Redesigning a minibinder against a RimJ/RimL family N-acetyltransferase

The target was a RimJ/RimL family protein N-acetyltransferase from Acidobacteriaceae.

Target sequence: MRAPIETDRLLLRPLTSADEPALAAILGDAETMLWYPHPLTRDEVGEWIERQLGRYENGSGLLGLVEKRTGELIGDCGAVWQDVEGVAELEIGYHVKRQLWNRGFATEAAKATIDDAFRRIGAGTVISMIRPGNGASRRVAEKNGLTLDRVVFWHDYQHCVYRLSKKRNEDE

Starting binder: MSEEDRELLAFLVELFEQDVEAFVAYIHENLSPRIPFLLDEAMIILERRHGPSEDFKDKYGKLALANFPGAGGSSDLDEFFRRR

Folding the sequences together gives this model.
């Protein structure tokens, strides 16, 4: 089982099939899913959860974001390997329930995920791939110290590749 | 890109340059499946034109705080959609 990550306000834990209804309310929202072809149906959320469950065996995948105060699932965040222009990159991704945007939850979750990636996974570098127009998501990356590396054409759209490399002396 | 899309793109770029708050209002009032694509293209143009100037950073910060567009992303969902 993938070990959970704890922050001040969040528990990042493995998703389960029981999370399907709550996650469907989040990923089925049109504004939350503006940057994707369409919001996910409940069945599609179930399939996407199974996709993450398959990744937990090797220590990657998006975890469920649980707000400690309420016990509510409020999103997901995690690290996933991506092939970007022929290079394997560890991508940090996140989604937060629309009603809780602009409260620092995405930044907090992504920070903890980056730290976990550097220490547990041993990654030397992490990225986030963000549509150029998605200003809120780009700001989360910037707040966590990622800088714009380049723009790539990825799966039919331009994406900003934000990058952060592990500082050598912090891990020695 | 259609002629209509090119005209709207040019309009969006100019609107952002003149008044970022009006730009945000326009997007909220006219939201459609075309808008994310045009926002991507507009931001590429604006960043190329203005670079990391303080004026651009300020306007971009206001866009990011406008609670639009959505706060999140993962290319895993992009890949999930493509494999379907």
């Amino acid at each position: 089982m993938r070990a959970p990550i704890e922050t001040d306000r969040l528990l990042l834990r493995p998703l389960t099939s029981a999370d399907e209804p709550a996650l469907a309310a989040i990923l089925g929202d049109a504004e939350t899913m503006l940057w994707y072809p369409h919001p996910l149906t409940r069945d599609e959320v179930g399939e996407w959860i199974e996709r993450q469950l398959g990744r937990y065996e090797n220590g990657s995948g998006l975890l469920g974001l649980v707000e400690k105060r309420t016990g509510e699932l409020i999103g997901d965040c995690g690290a996933v390997w991506q092939d970007v222009e022929g290079v394997a990159e560890l991508e940090i991704g996140y989604h937060v329930k629309r009603q809780l945007w602009n409260r620092g939850f995405a930044t907090e979750a992504a920070k903890a995920t980056i730290d976990d990636a550097f220490r547990r996974i041993g990654a030397g570098t992490v990225i986030s791939m963000i549509r150029p127009g998605n200003g809120a998501s780009r700001r989360v990356a910037e707040k966590n110290g990622l800088t714009l590396d380049r723009v790539v054409f990825w799966h039919d759209y331009q994406h900003c590749v934000y990058r952060l490399s592990k500082k050598r002396n912090e891990d020695e | 890109m259609s002629e209509e899309d090119r005209e709207l793109l040019a309009f969006l770029v100019e609107l952002f340059e003149q008044d970022v708050e009006a730009f945000v209002a326009y997007i909220h009032e006219n939201l459609s499946p075309r808008i994310p694509f045009l926002l991507d293209e507009a931001m590429i143009i604006l960043e190329r034109r203005h670079g990391p100037s303080e004026d651009f950073k300020d306007k971009y910060g206001k866009l990011a705080l406008a609670n639009f567009p959505g706060a999140g992303g993962s290319s895993d969902l992009d890949e999930f959609f493509r494999r379907r």

Every structure and outcome here was computed rather than measured, so any statement about binding is a prediction.

We began with P36W+G70Y+F80Y, which ranked worse than the starting binder. In the binder's helix 3, W36 touched the same target residues as proline had, L34 and W35. Loop residue Y70 settled against the target's Y94 and W101, and Y80 in helix 5 added a hydrogen bond to target E47. However, binder S75 lost its hydrogen bond to target Q82. The added bulk may have disturbed the fit, and the start remained our baseline.

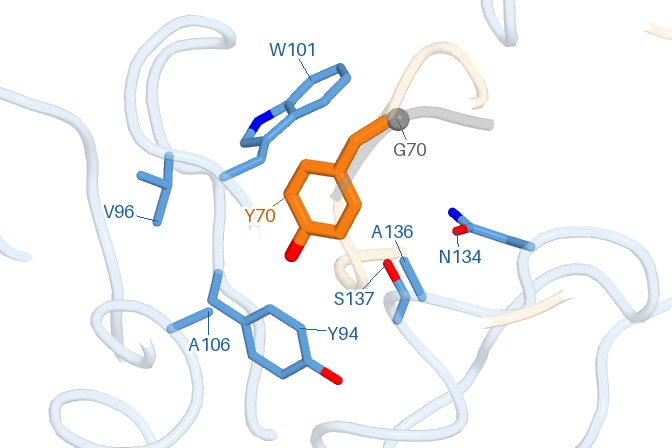
G70Y is shown near target Y94, W101, A136 and S137, with the old side chain gray, the new one orange and the target's residues blue. Dashes in these pictures mark polar contacts in a single prediction; the text follows the consensus of the predictions, so the two can differ.

I44V+Y60E ranked better and became the baseline. In helix 3, the smaller V44 gave up packing against target P132 and Q158, while E60 in helix 4 lost tyrosine's hydrogen bond to target R138. The binder shifted, bringing its F23 and V24 against the target around A30, E31 and L34. Since both mutated positions lost contacts, any benefit may have come from the new pose.

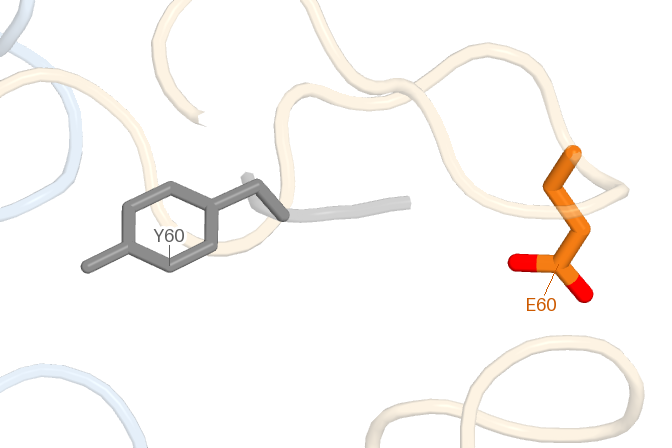
Y60E is shown with the old binder laid onto the new pose and no target residue near enough to draw.

Next, P36L+P52A+E60R+L65E was predicted to be helpful, and we carried it forward. The pose moved again. L36 lay against target L34 and W35, a nonpolar patch suited to leucine, whereas proline had been beside R131 and Y157. In helix 4, R60 formed a salt bridge with target E142 despite the nearby positive R138, and E65 traded leucine's packing for a salt bridge with target R139. Loop residue A52 made no lasting contact. Both packing and charge pairing could have contributed.

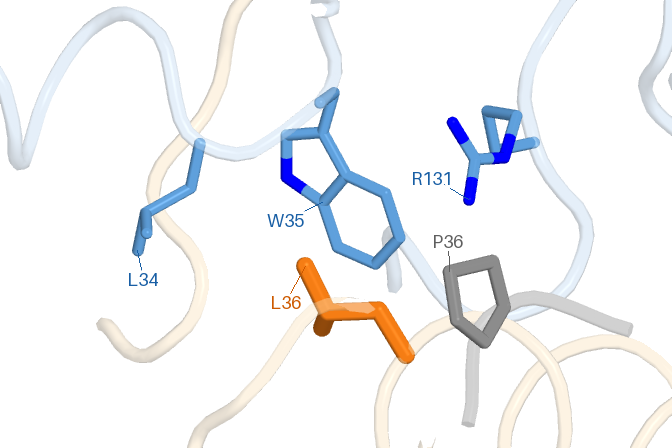
P36L is shown with target L34, W35 and R131, the old binder laid onto the new pose.

F68L+E79D ranked about level with the baseline, which stayed in place. Loop residue L68 only grazed target W101. In helix 5, the shorter D79 kept glutamate's hydrogen bond to target H155 and added a salt bridge to R51, with no evident net benefit.

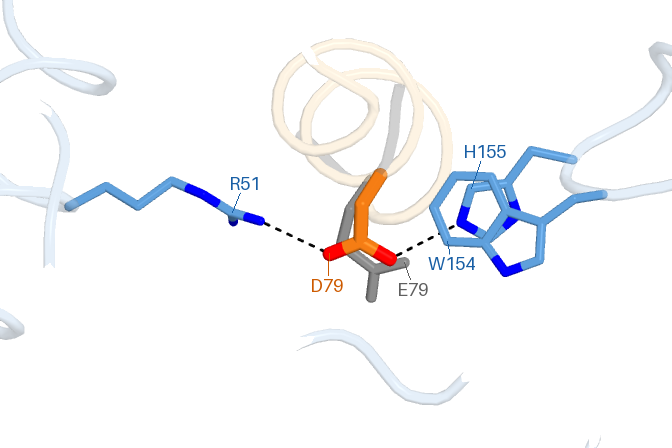
E79D is shown beside target R51, W154 and H155.

H50Y+D78I+E79D ranked better, giving us a new baseline. Position 50 in helix 3 stayed clear of the target, and D79 repeated its salt bridge. At 78, in helix 5, aspartate had packed only against target Y36, but isoleucine also reached W154, H155 and Y157. A nonpolar side chain suits such aromatic surroundings, making D78I the likeliest contributor, although it was never tested alone.

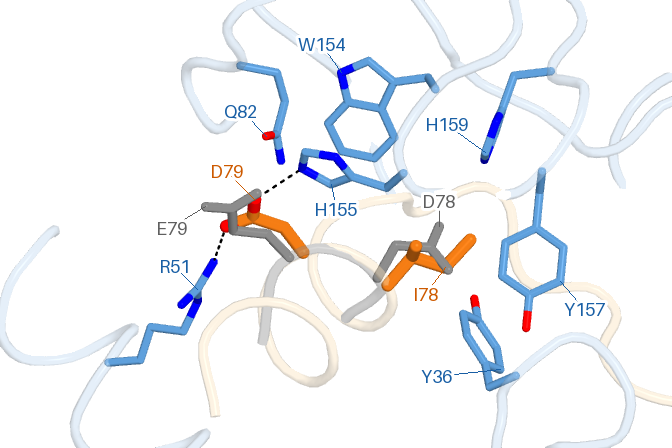
D78I and E79D are shown among target Y36, R51, W154, H155 and Y157.

The prediction for L39F+A71K+G72H was harmful, so we set it aside. F39 in helix 3 added packing against target W35. In the binder's loop, K71 gained hydrogen bonds to target N102 and S137, while H72 pressed against Y94, V96 and W101. Glycine's backbone hydrogen bonds from position 72 to target N134 and S137 disappeared, suggesting that a side chain there displaced a closely fitted backbone.

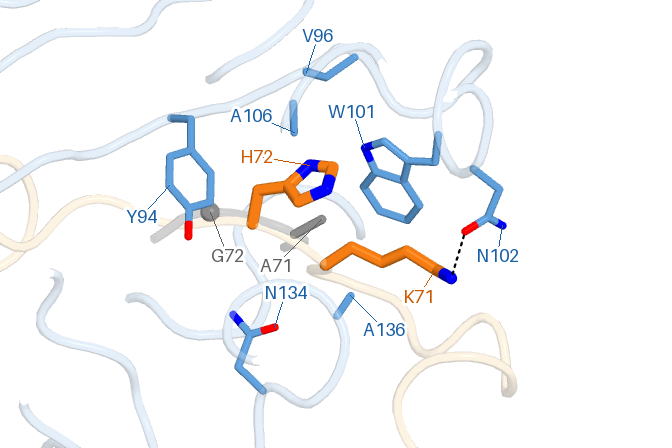
G72H and A71K are shown with target Y94, V96, W101, N102 and N134.

G70F+A71K+S75N+F81N ranked far worse. F70 packed against target W101, K71 made only glancing contacts, and neighboring G72 lost its bond to target N134. In helix 5, N75 added hydrogen bonds to target H159 and M129, while N81 bonded to H38 but lost phenylalanine's packing on Y36. Burying polar groups costs them their water, which the new bonds may not have repaid.

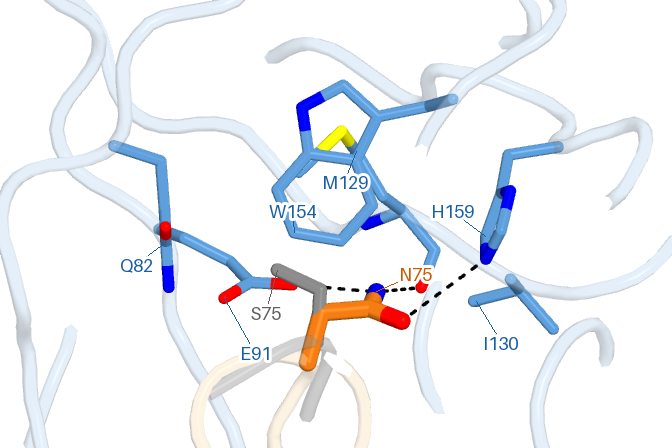
S75N is shown near target E91, M129, W154 and H159.

With E47R+A71N+L77F+R84Q, the design also ranked far worse. No reliable pose emerged, so only the old contacts can guide us. Binder E47 in helix 3 had paired with target R138, which an arginine would repel. L77 in helix 5 had nestled among target M33, Y36, L40, W48 and H95, where phenylalanine might not fit. Binder A71 and R84 had touched only lightly.

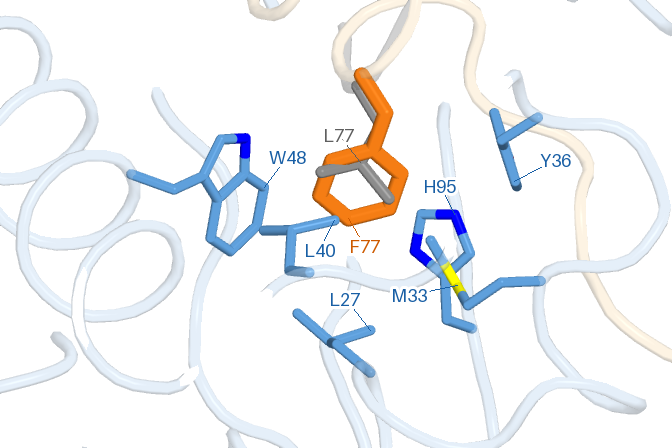
L77F is shown with target M33, Y36, L40, W48 and H95.

L36F+D40N, both in helix 3, was predicted to be very harmful. F36 kept leucine's partners, target L34 and W35. N40 kept the hydrogen bond to the backbone of target G133 but, being neutral, lost the salt bridge to R131. That lost charge pair is a plausible cause, though the larger ring at 36 may share responsibility.

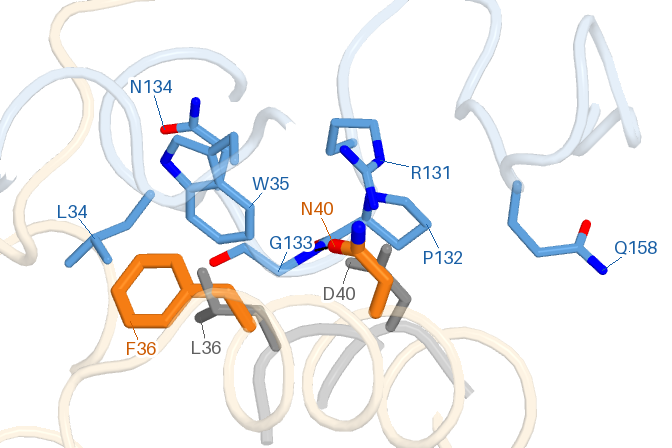
D40N and L36F are shown near target L34, W35, R131, P132 and G133.

L36W+L63H+S75V ranked far below the baseline. W36 left target L34 for a site including Y36, P37, R131 and Y157. H63 in helix 4 lost a faint contact with target G133, and V75 lost serine's hydrogen bonds to target E91. The whole binder shifted, pulling its L31, L39 and M43 from their partners, perhaps to accommodate the tryptophan.

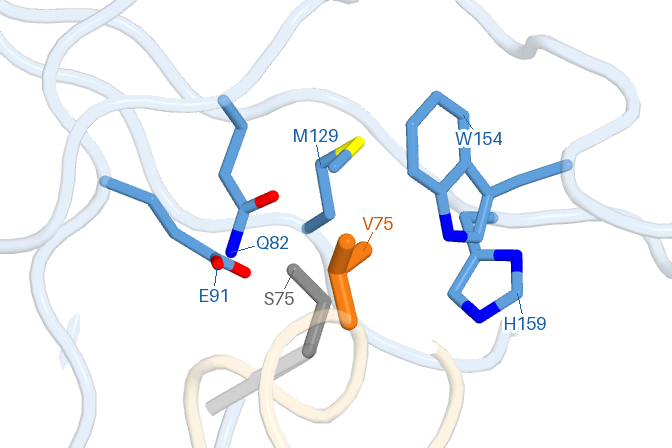
S75V is shown among target Q82, E91, M129 and W154.

F37A+F80L+F81M ranked worse. Position 37 in helix 3 merely brushed target R131 either way. In helix 5, M81 kept phenylalanine's partners, but L80 no longer reached target L40 and E44, and binder L77 and I78 also lost some packing. Broad aromatic rings probably filled this surface more completely.

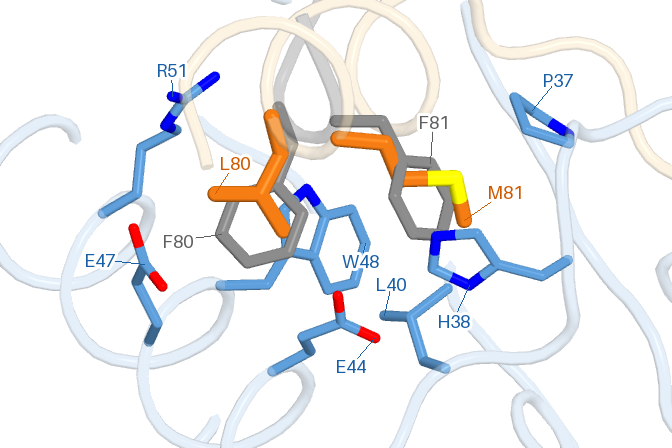
F80L and F81M are shown against target P37, H38, L40, E44, E47 and W48.

P33L+E47L+F81L was likewise predicted to be harmful. Position 33 in helix 3 had no steady contact before or after. L47 still packed against target L148 but could not form the salt bridge with R138, and L81 lost touch with target Y36. Either loss could explain the drop.

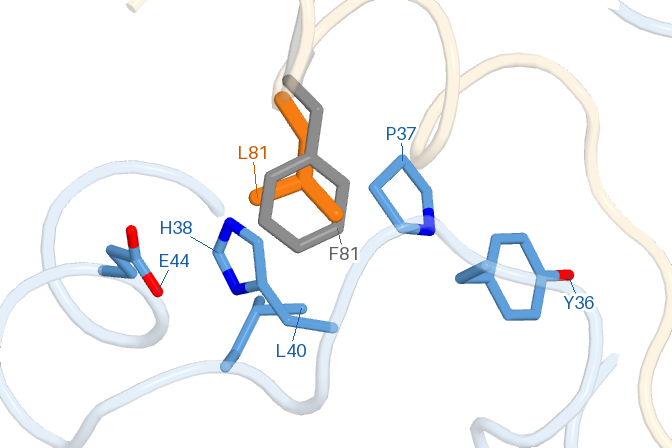
F81L is shown beside target Y36, P37, H38 and L40.

E47D+G73L+S75V was predicted to be harmless, and the baseline stood. D47 preserved the salt bridge with target R138. Loop residue L73 kept the backbone hydrogen bond to target Y94 and added packing on I130. V75 lost serine's side-chain bond to target E91 but kept the backbone one and packed against Q82, M129 and W154. Valine was tolerable here, which points toward L36W or L63H in the earlier drop.

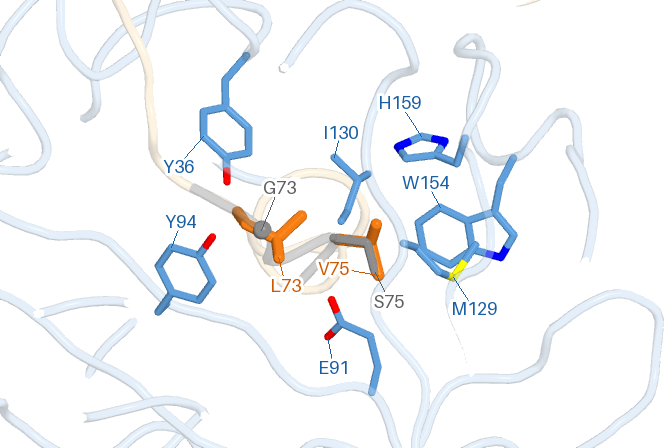
G73L and S75V are shown with target E91, Y94, M129, I130 and W154.

H28E+R48A+F68L ranked better and replaced the baseline. Neither position 28 in helix 2 nor 48 in helix 3 held a target contact before or after, and L68 skimmed target W101 as phenylalanine had. Elsewhere, binder P33 gained packing on target L34, while binder L77 and F80 lost some. The contacts do not explain this improvement.

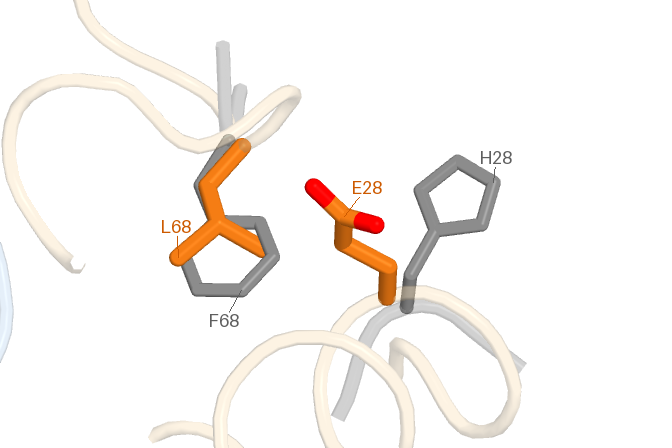
F68L and H28E are shown with no target residue near enough to draw.

L36I+L39D+E47M+R84G ranked far worse and yielded no trustworthy pose. In helix 3, it altered the leucine lying on target L34 and W35, put a charge where leucine had met G133, and removed the acid paired with R138. It also removed the terminal arginine that had bridged to target E44 and E47. These effects cannot be separated.

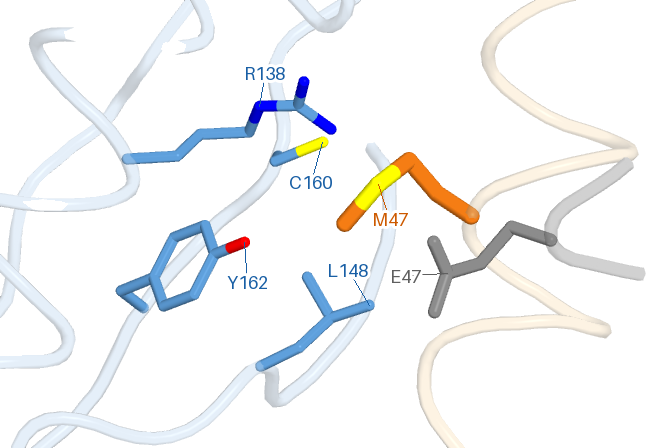
E47M is shown near target R138, L148, C160 and Y162.

The best design overall was the baseline reached with H28E+R48A+F68L. It ranked far better than the start, with a confidently predicted interface, and also carried P36L+I44V+H50Y+P52A+Y60R+L65E+D78I+E79D.

Final binder: MSEEDRELLAFLVELFEQDVEAFVAYIEENLSPRILFLLDEAMVILEARYGASEDFKDKRGKLAEANLPGAGGSSDLIDFFRRR

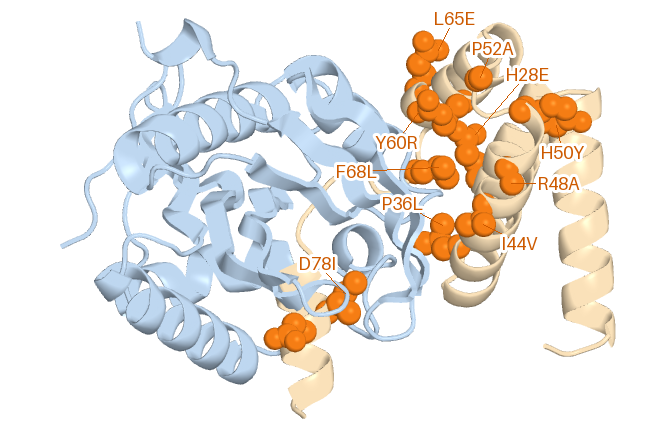
The final complex is shown with the target pale blue, the binder pale orange and side chains that differ from the start as orange spheres.

So what does this target want? Because mutations came in groups, these lessons are inferences. The predictions favor nonpolar packing from helix 5: leucine at 77, isoleucine at 78 against the target's Y36, W154 and Y157, and phenylalanines at 80 and 81. Binder D76 and D79 complement target R51 alongside them. In helix 3, they favor leucine at 36 against target L34 and W35, and acids at 40 and 47 facing target R131 and R138. Arginine at 60 can pair with target E142.

The binder's loop appears best left small at 70 through 72, so that its backbone can bond to the target, although leucine at 73 and valine at 75 were tolerated together. The predictions argue against aromatic rings at 36, smaller or polar replacements at 80 and 81, and removing either helix 3 acid. Extra contacts alone were no assurance of better predicted binding.